# Side-chain changes in a minibinder against a ubiquitin-like protease domain

The binder covers a stretch of target strand, its neighbouring loops and several helices, a surface that mixes nonpolar side chains with arginines. The target is a ubiquitin-like protease family profile domain-containing protein from Hyphomicrobiales.

Target sequence: MADARRTDFVFLPLNNAALGEQGTHWSLLFVDLRGSQPLAYHYDSSGGQNSALAQELAAKLGARLRPVLMAQQDNDYDCGVFVLDATRALTARLAEAEPPTGRPLHLDTLVADRQALLDRLSPHIGSGP

Starting binder, 63 residues: QFRVTPELAKRTFPVLYVVADKALVLTLRSKKNPGVVVQRQEFKMSEADEVLAHLLKAMEREQ

Modelled complex:
Amino acid sequence: MADARRTDFVFLPLNNAALGEQGTHWSLLFVDLRGSQPLAYHYDSSGGQNSALAQELAAKLGARLRPVLMAQQDNDYDCGVFVLDATRALTARLAEAEPPTGRPLHLDTLVADRQALLDRLSPHIGSGP
Amino acid sequence: QFRVTPELAKRTFPVLYVVADKALVLTLRSKKNPGVVVQRQEFKMSEADEVLAHLLKAMEREQ
């Protein structure tokens, strides 16, 4: 019988929309499953707008929500850019070297540049004109 | 073991996993039936930008 692979980390983009509603804010819940109790870190670029949601979801996951720093957006439309850049930064850090369990990965120095992100991703979005 | 319940899936879409052999696994779930996985794709850690392109596309569909 083949064993299922163990999941070490989960990235959960959070939208503040309830079912049947249109959301206004994205944030990221990053969960470290390596220890005996899951640890969650909520990256929210808009002053913790999704903090109550993140706390609720962490509780449902049995995860302890830990403090972490996140760069703050200065407009009302780039939260998705911050989620994608946070995911990129975290995956790059994990590829390089996994942090000790419980060490937060602060993202307070992220630079939100929508055009730079789109330029970086354009080779992978498709080959159309 | 970690599971995305239907209640959780209503607020977290898509989901990206990092598994023990350092593969990235992206799942897209049905918004209307969150217990249903409609797409699953595996990437190497070196292919993170390709994963981000998929995340971007998925998040744009939600707007």

Every structure and outcome here is predicted by a model, not measured by experiment. Each step changes binder residues in the incumbent, the best design so far.

## Step 1: Isoleucine in place of both Ala48 and Arg61

Problem: Determine whether predicted binding rises after these changes.

Solution: Yes, it rises, and this variant becomes the incumbent. In the binder's helix, Ala48 only grazes target Thr91, whereas Ile48 rests against Thr91 and Arg88. Loop position 61, previously without a steady partner, meets target Gly80 and Leu84. Added nonpolar contact probably helps, though neither change is tested alone.

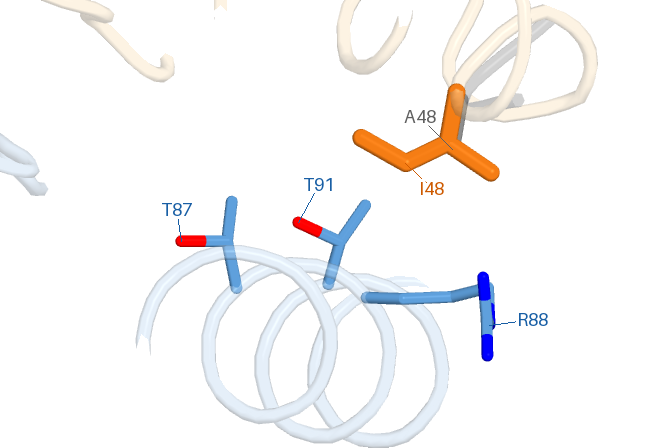
Isoleucine (orange) in place of Ala48 (gray), with target Thr87, Arg88 and Thr91 (blue). Here and below, any dashes link polar atoms that lie close in one sampled model; the description keeps to bonds found in a majority of the models.

## Step 2: Tyrosine in place of Leu16, lysine in place of Val18

Problem: How is predicted binding affected?

Solution: It isn't, really, so the incumbent stays. These strand positions lose backbone hydrogen bonds to target Asp8, Phe9 and Phe11, and instead touch Arg6, Thr7 and Val10. Binder Val15 takes over the bond to Phe11, suggesting that the strand compensates by sliding.

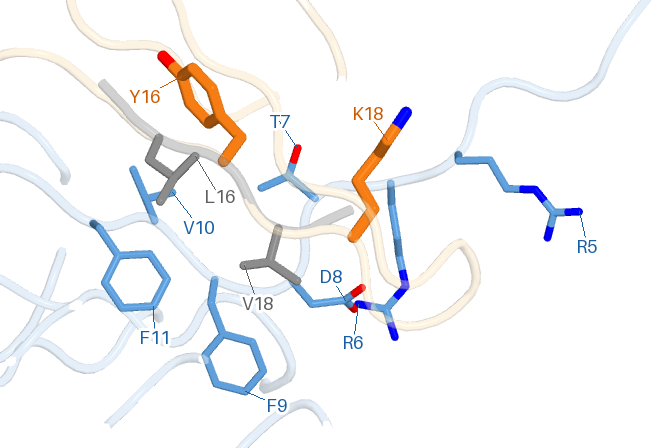
Tyrosine in place of Leu16 and lysine in place of Val18, with target Arg5 through Phe11.

## Step 3: Phenylalanine in place of Lys10, tryptophan in place of Arg11, glycine in place of Met59

Problem: Is this variant predicted to be less sticky toward the target?

Solution: Yes, less sticky, and it is dropped. In the binder's loop, Phe10 gains target Ala18 and Leu19, while Trp11 keeps Leu53 and Leu57. Glycine, however, gives up methionine's packing against target Pro13, Trp26 and Val83 and may loosen the helix, plausibly outweighing the gains.

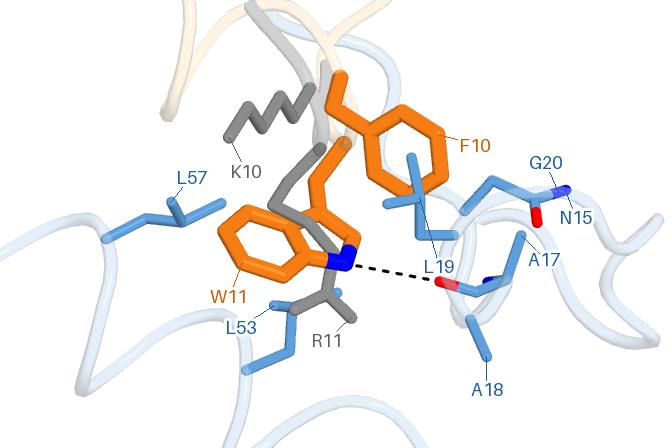
Phenylalanine in place of Lys10 and tryptophan in place of Arg11, with target Ala18, Leu19, Leu53 and Leu57.

## Step 4: Arginine in place of Glu60

Problem: Does this bring about stronger predicted binding than the incumbent's?

Solution: No; it matches the incumbent, which stays. Neither side chain at this loop position holds a lasting contact with the target, which may explain why reversing the charge matters little.

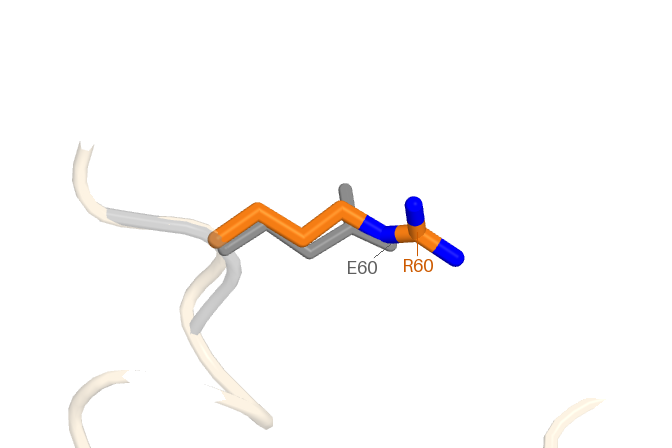
Arginine in place of Glu60, with no target residue near enough to draw.

## Step 5: Glutamine in place of Asp21, tryptophan in place of Met59

Problem: What is the net effect on binding?

Solution: A predicted net loss, so neither change is kept. Loop position 21 trades its salt bridge with target Arg5 for contacts with Asp8 and Glu98. Trp59 extends to target Gly80 and Leu84, but binder Ile61 loses Leu84. The missing charge pair or crowding by the large ring could be responsible.

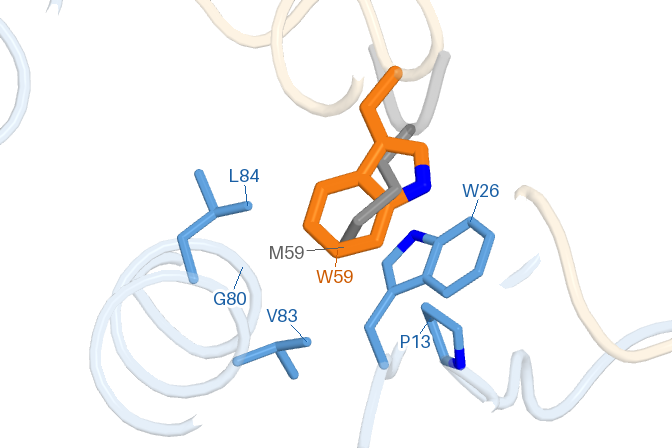
Tryptophan in place of Met59, with target Pro13, Trp26, Gly80, Val83 and Leu84.

## Step 6: Tyrosine in place of Met45

Problem: Determine whether modelled binding rises after this change.

Solution: No, it stays flat, and Met45 remains. Either loop side chain lies against target Leu94 and Ala95, so the ring appears to add nothing.

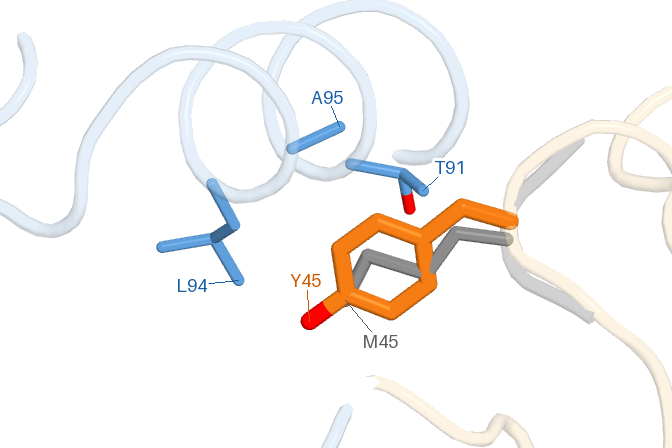
Tyrosine in place of Met45, with target Thr91, Leu94 and Ala95.

## Step 7: Tyrosine in place of Arg11, tryptophan in place of both Ala20 and Gln63

Problem: How do these loop changes affect predicted binding?

Solution: Hardly at all, and none is kept. Tyr11 adds target Lys60 and a hydrogen bond to Glu56, Trp20 adds target Arg5, and Trp63 adds target Ile125. The extra contacts leave the flat result unexplained.

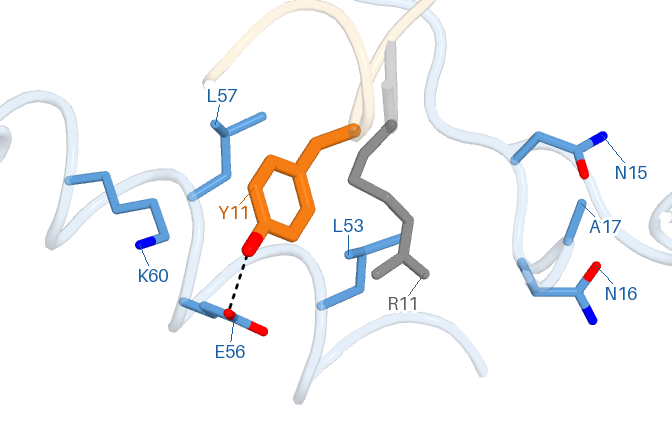
Tyrosine in place of Arg11, with target Leu53, Glu56, Leu57 and Lys60.

## Step 8: Glutamine in place of Glu42

Problem: Does the binder become less sticky?

Solution: No, it is computed to be about equally sticky, and Glu42 stays. This strand position's salt bridge with target Arg5 becomes a hydrogen bond, while binder Arg40 no longer sits near that arginine. Reduced attraction and reduced repulsion may cancel.

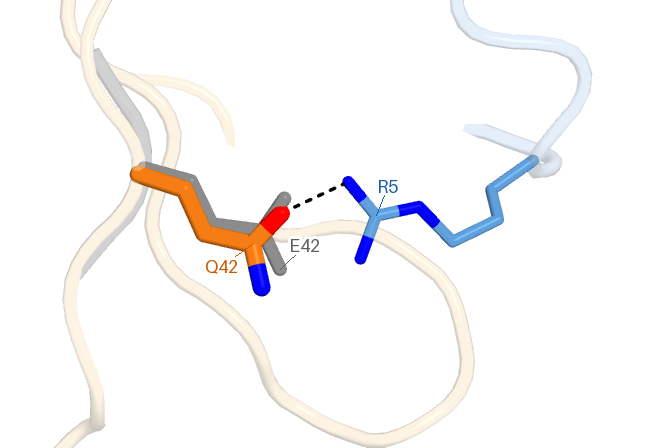
Glutamine in place of Glu42, with target Arg5.

## Step 9: Glutamate in place of both Leu16 and Val18, proline in place of Asp49

Problem: Do these changes bring about stronger binding?

Solution: No, predicted binding weakens greatly, and the incumbent stands. There, Leu16 and Val18 lie along target Phe11 and Phe9, and Asp49 forms a salt bridge with target Arg88. The variant cannot be placed reliably, so its contacts are unknown. Charges beside aromatic rings and a helix-breaking proline are both plausible causes.

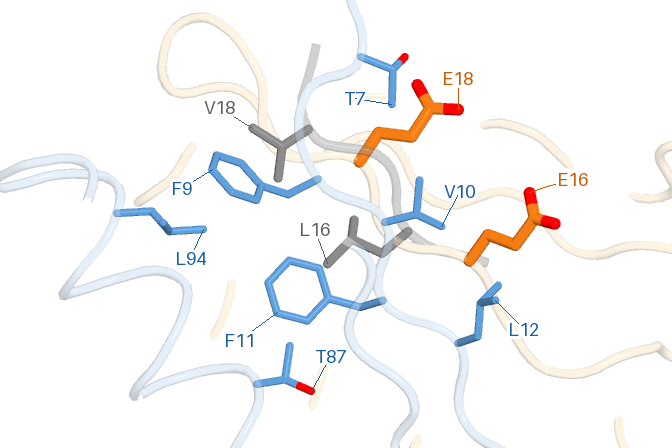
Glutamate in place of Leu16 and Val18, with target Phe9, Val10 and Phe11.

## Step 10: Arginine in place of both Val18 and Glu60, proline in place of Glu62

Problem: What is the net effect of altering the incumbent this way?

Solution: A net gain in predicted binding, and all three changes carry forward. Position 18 moves from target Asp8, Phe9 and Phe11 to Arg5 and Arg6, while binder Val15 pairs with the Phe11 backbone. Arg60 finds no steady partner, and Pro62 keeps a backbone hydrogen bond to target Arg114. Proline may stiffen the tail, but the cause is unclear: a similar strand shift brings no gain in step 2.

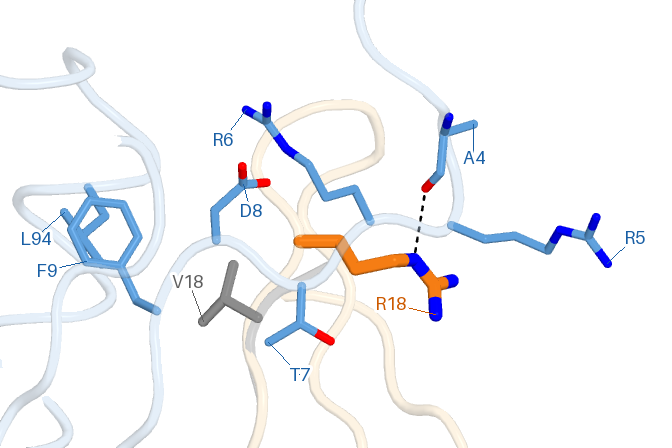
Arginine in place of Val18, with target Ala4 through Phe9.

## Step 11: Isoleucine in place of Phe2, threonine in place of Leu16, tryptophan in place of Leu55

Problem: Determine whether computed binding rises.

Solution: No, it falls, and the variant is set aside. Ile2 and Thr16 keep their predecessors' partners, including target Val10. In the helix, Trp55 reaches beyond target Leu84 to Phe11, Pro13, Leu28 and Thr87, while binder Met59 loses Pro13. The ring may crowd its neighbour, though the other changes could contribute.

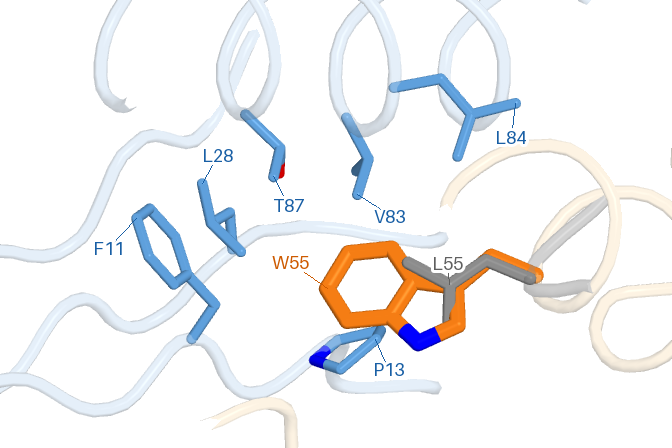
Tryptophan in place of Leu55, with target Phe11, Pro13, Leu28, Leu84 and Thr87.

## Step 12: Arginine in place of both Lys10 and Ile48

Problem: How is modelled binding affected?

Solution: It is essentially unchanged, so the incumbent holds. Position 10 still only brushes target Leu19. Arg48 leaves target Thr91 for Ala92 and Arg88, where a hydrogen bond to the backbone may be offset by repulsion between the arginines.

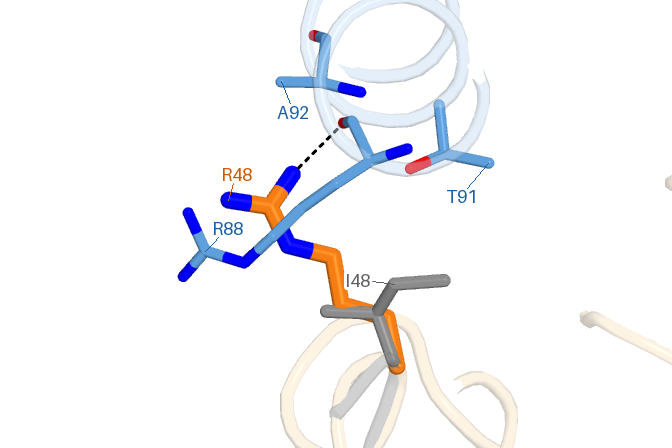
Arginine in place of Ile48, with target Arg88, Thr91 and Ala92.

## Step 13: Valine in place of Phe13, aspartate in place of Arg18, isoleucine in place of Gln63

Problem: Is this variant less sticky toward the target?

Solution: No, it is predicted to be about as sticky, and is not adopted. Val13 loses target Leu19 but bonds to the backbone of Pro13, and Ile63 keeps target Leu118. Asp18 gains a salt bridge with target Arg5 yet sits near the negative Asp8. These trades may balance.

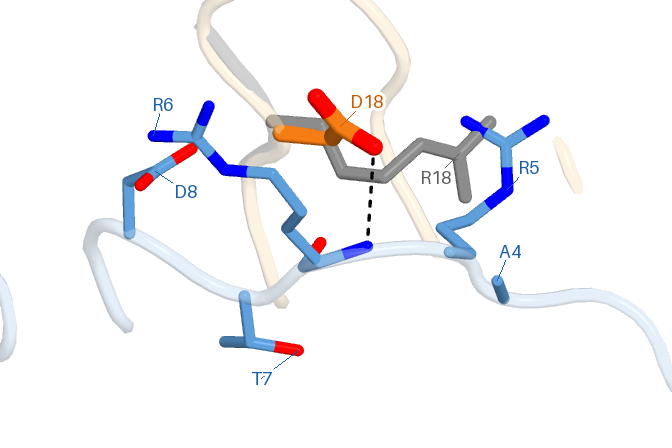
Aspartate in place of Arg18, with target Arg5, Arg6 and Asp8.

## Step 14: Leucine in place of Val19

Problem: Does this bring about stronger predicted binding?

Solution: No; it matches the incumbent, so Val19 stays. Both loop residues touch target Asp8, Phe9 and Glu98, and the longer side chain finds no new partner.

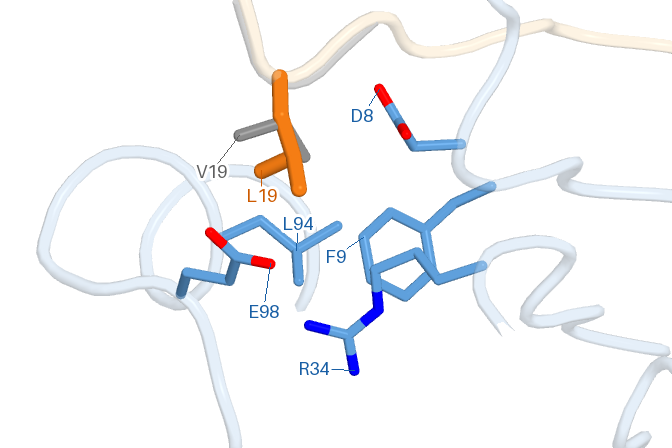
Leucine in place of Val19, with target Asp8, Phe9 and Glu98.

## Step 15: Serine in place of Met45, methionine in place of Asp49, histidine in place of Met59

Problem: What is the net effect on binding?

Solution: A large predicted loss, and the incumbent remains. Ser45 gives up most contact with target Thr91 and Ala95. Met49 still packs but loses the salt bridge to target Arg88. His59 keeps target Trp26 but loses Pro13 and Val83. Binder Leu52 and Leu56 also shed contacts, suggesting that the helix sits less snugly.

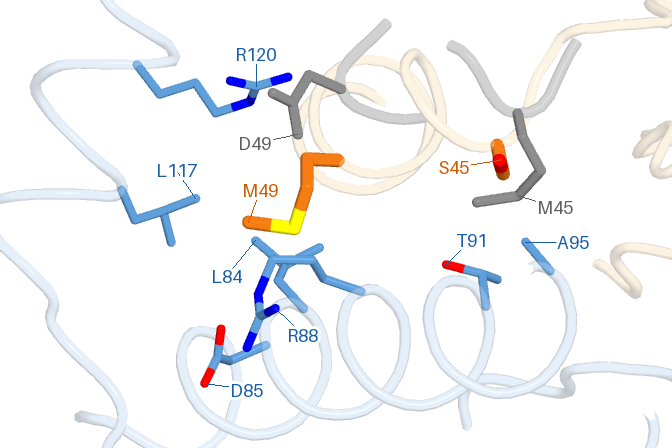
Serine in place of Met45 and methionine in place of Asp49, with target Arg88, Thr91, Ala95 and Arg120.

## Step 16: Methionine in place of Leu55

Problem: Determine whether predicted binding rises after this change.

Solution: Yes, it rises, giving a new incumbent. Leu55 touches target Leu84, while Met55 also reaches Thr87. Elsewhere, binder Arg11 gains a backbone hydrogen bond with target Asn15. A flexible, unbranched chain may fit here better than branched leucine or bulky tryptophan.

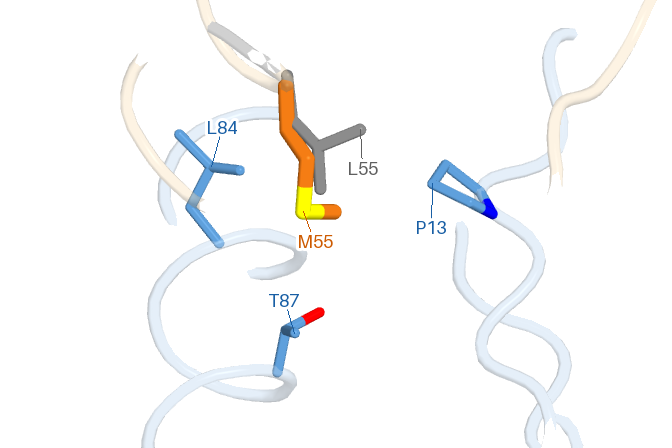
Methionine in place of Leu55, with target Pro13, Leu84 and Thr87.

## What this target wants

The best design combines steps 1, 10 and 16, carrying Arg18, Ile48, Met55, Arg60, Ile61 and Pro62. It is predicted to bind far better than the start, with a confidently modelled interface.

Final sequence: QFRVTPELAKRTFPVLYRVADKALVLTLRSKKNPGVVVQRQEFKMSEIDEVLAHMLKAMRIPQ

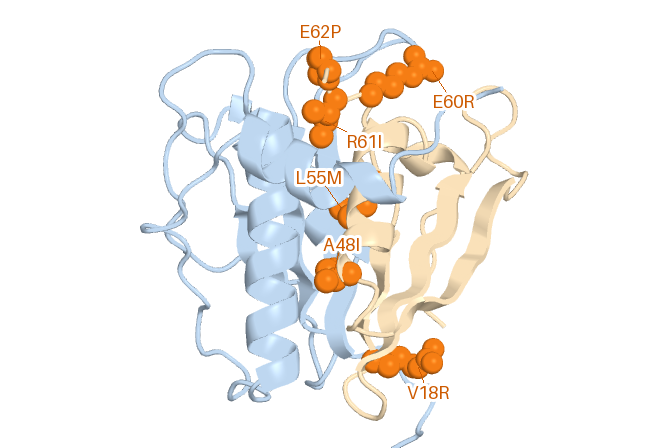
The final complex, with the target pale blue, the binder pale orange and side chains that differ from the start as orange spheres.

The predictions favor a binder strand whose backbone, at Val15 and Tyr17, pairs with target Asp8, Phe9 and Phe11. Nearby, nonpolar binder Phe2 and Leu8 cover target Val10, Leu57 and Leu61. They also favor aliphatic side chains at binder positions 48, 52, 56 and 61 along the target helix spanning Gly80 to Thr91, flexible methionines at 55 and 59, and Asp49 near target Arg88 and Arg120. Only Met55 is shown to help on its own.

Position 18 tolerates either charge in some combinations, and the single changes at 19, 42, 45 and 60 make little difference. The predictions disfavor variants that replace Met59 or Asp49, put tryptophan at 55, or put glutamate at both 16 and 18, although each of these warnings rests on combined changes.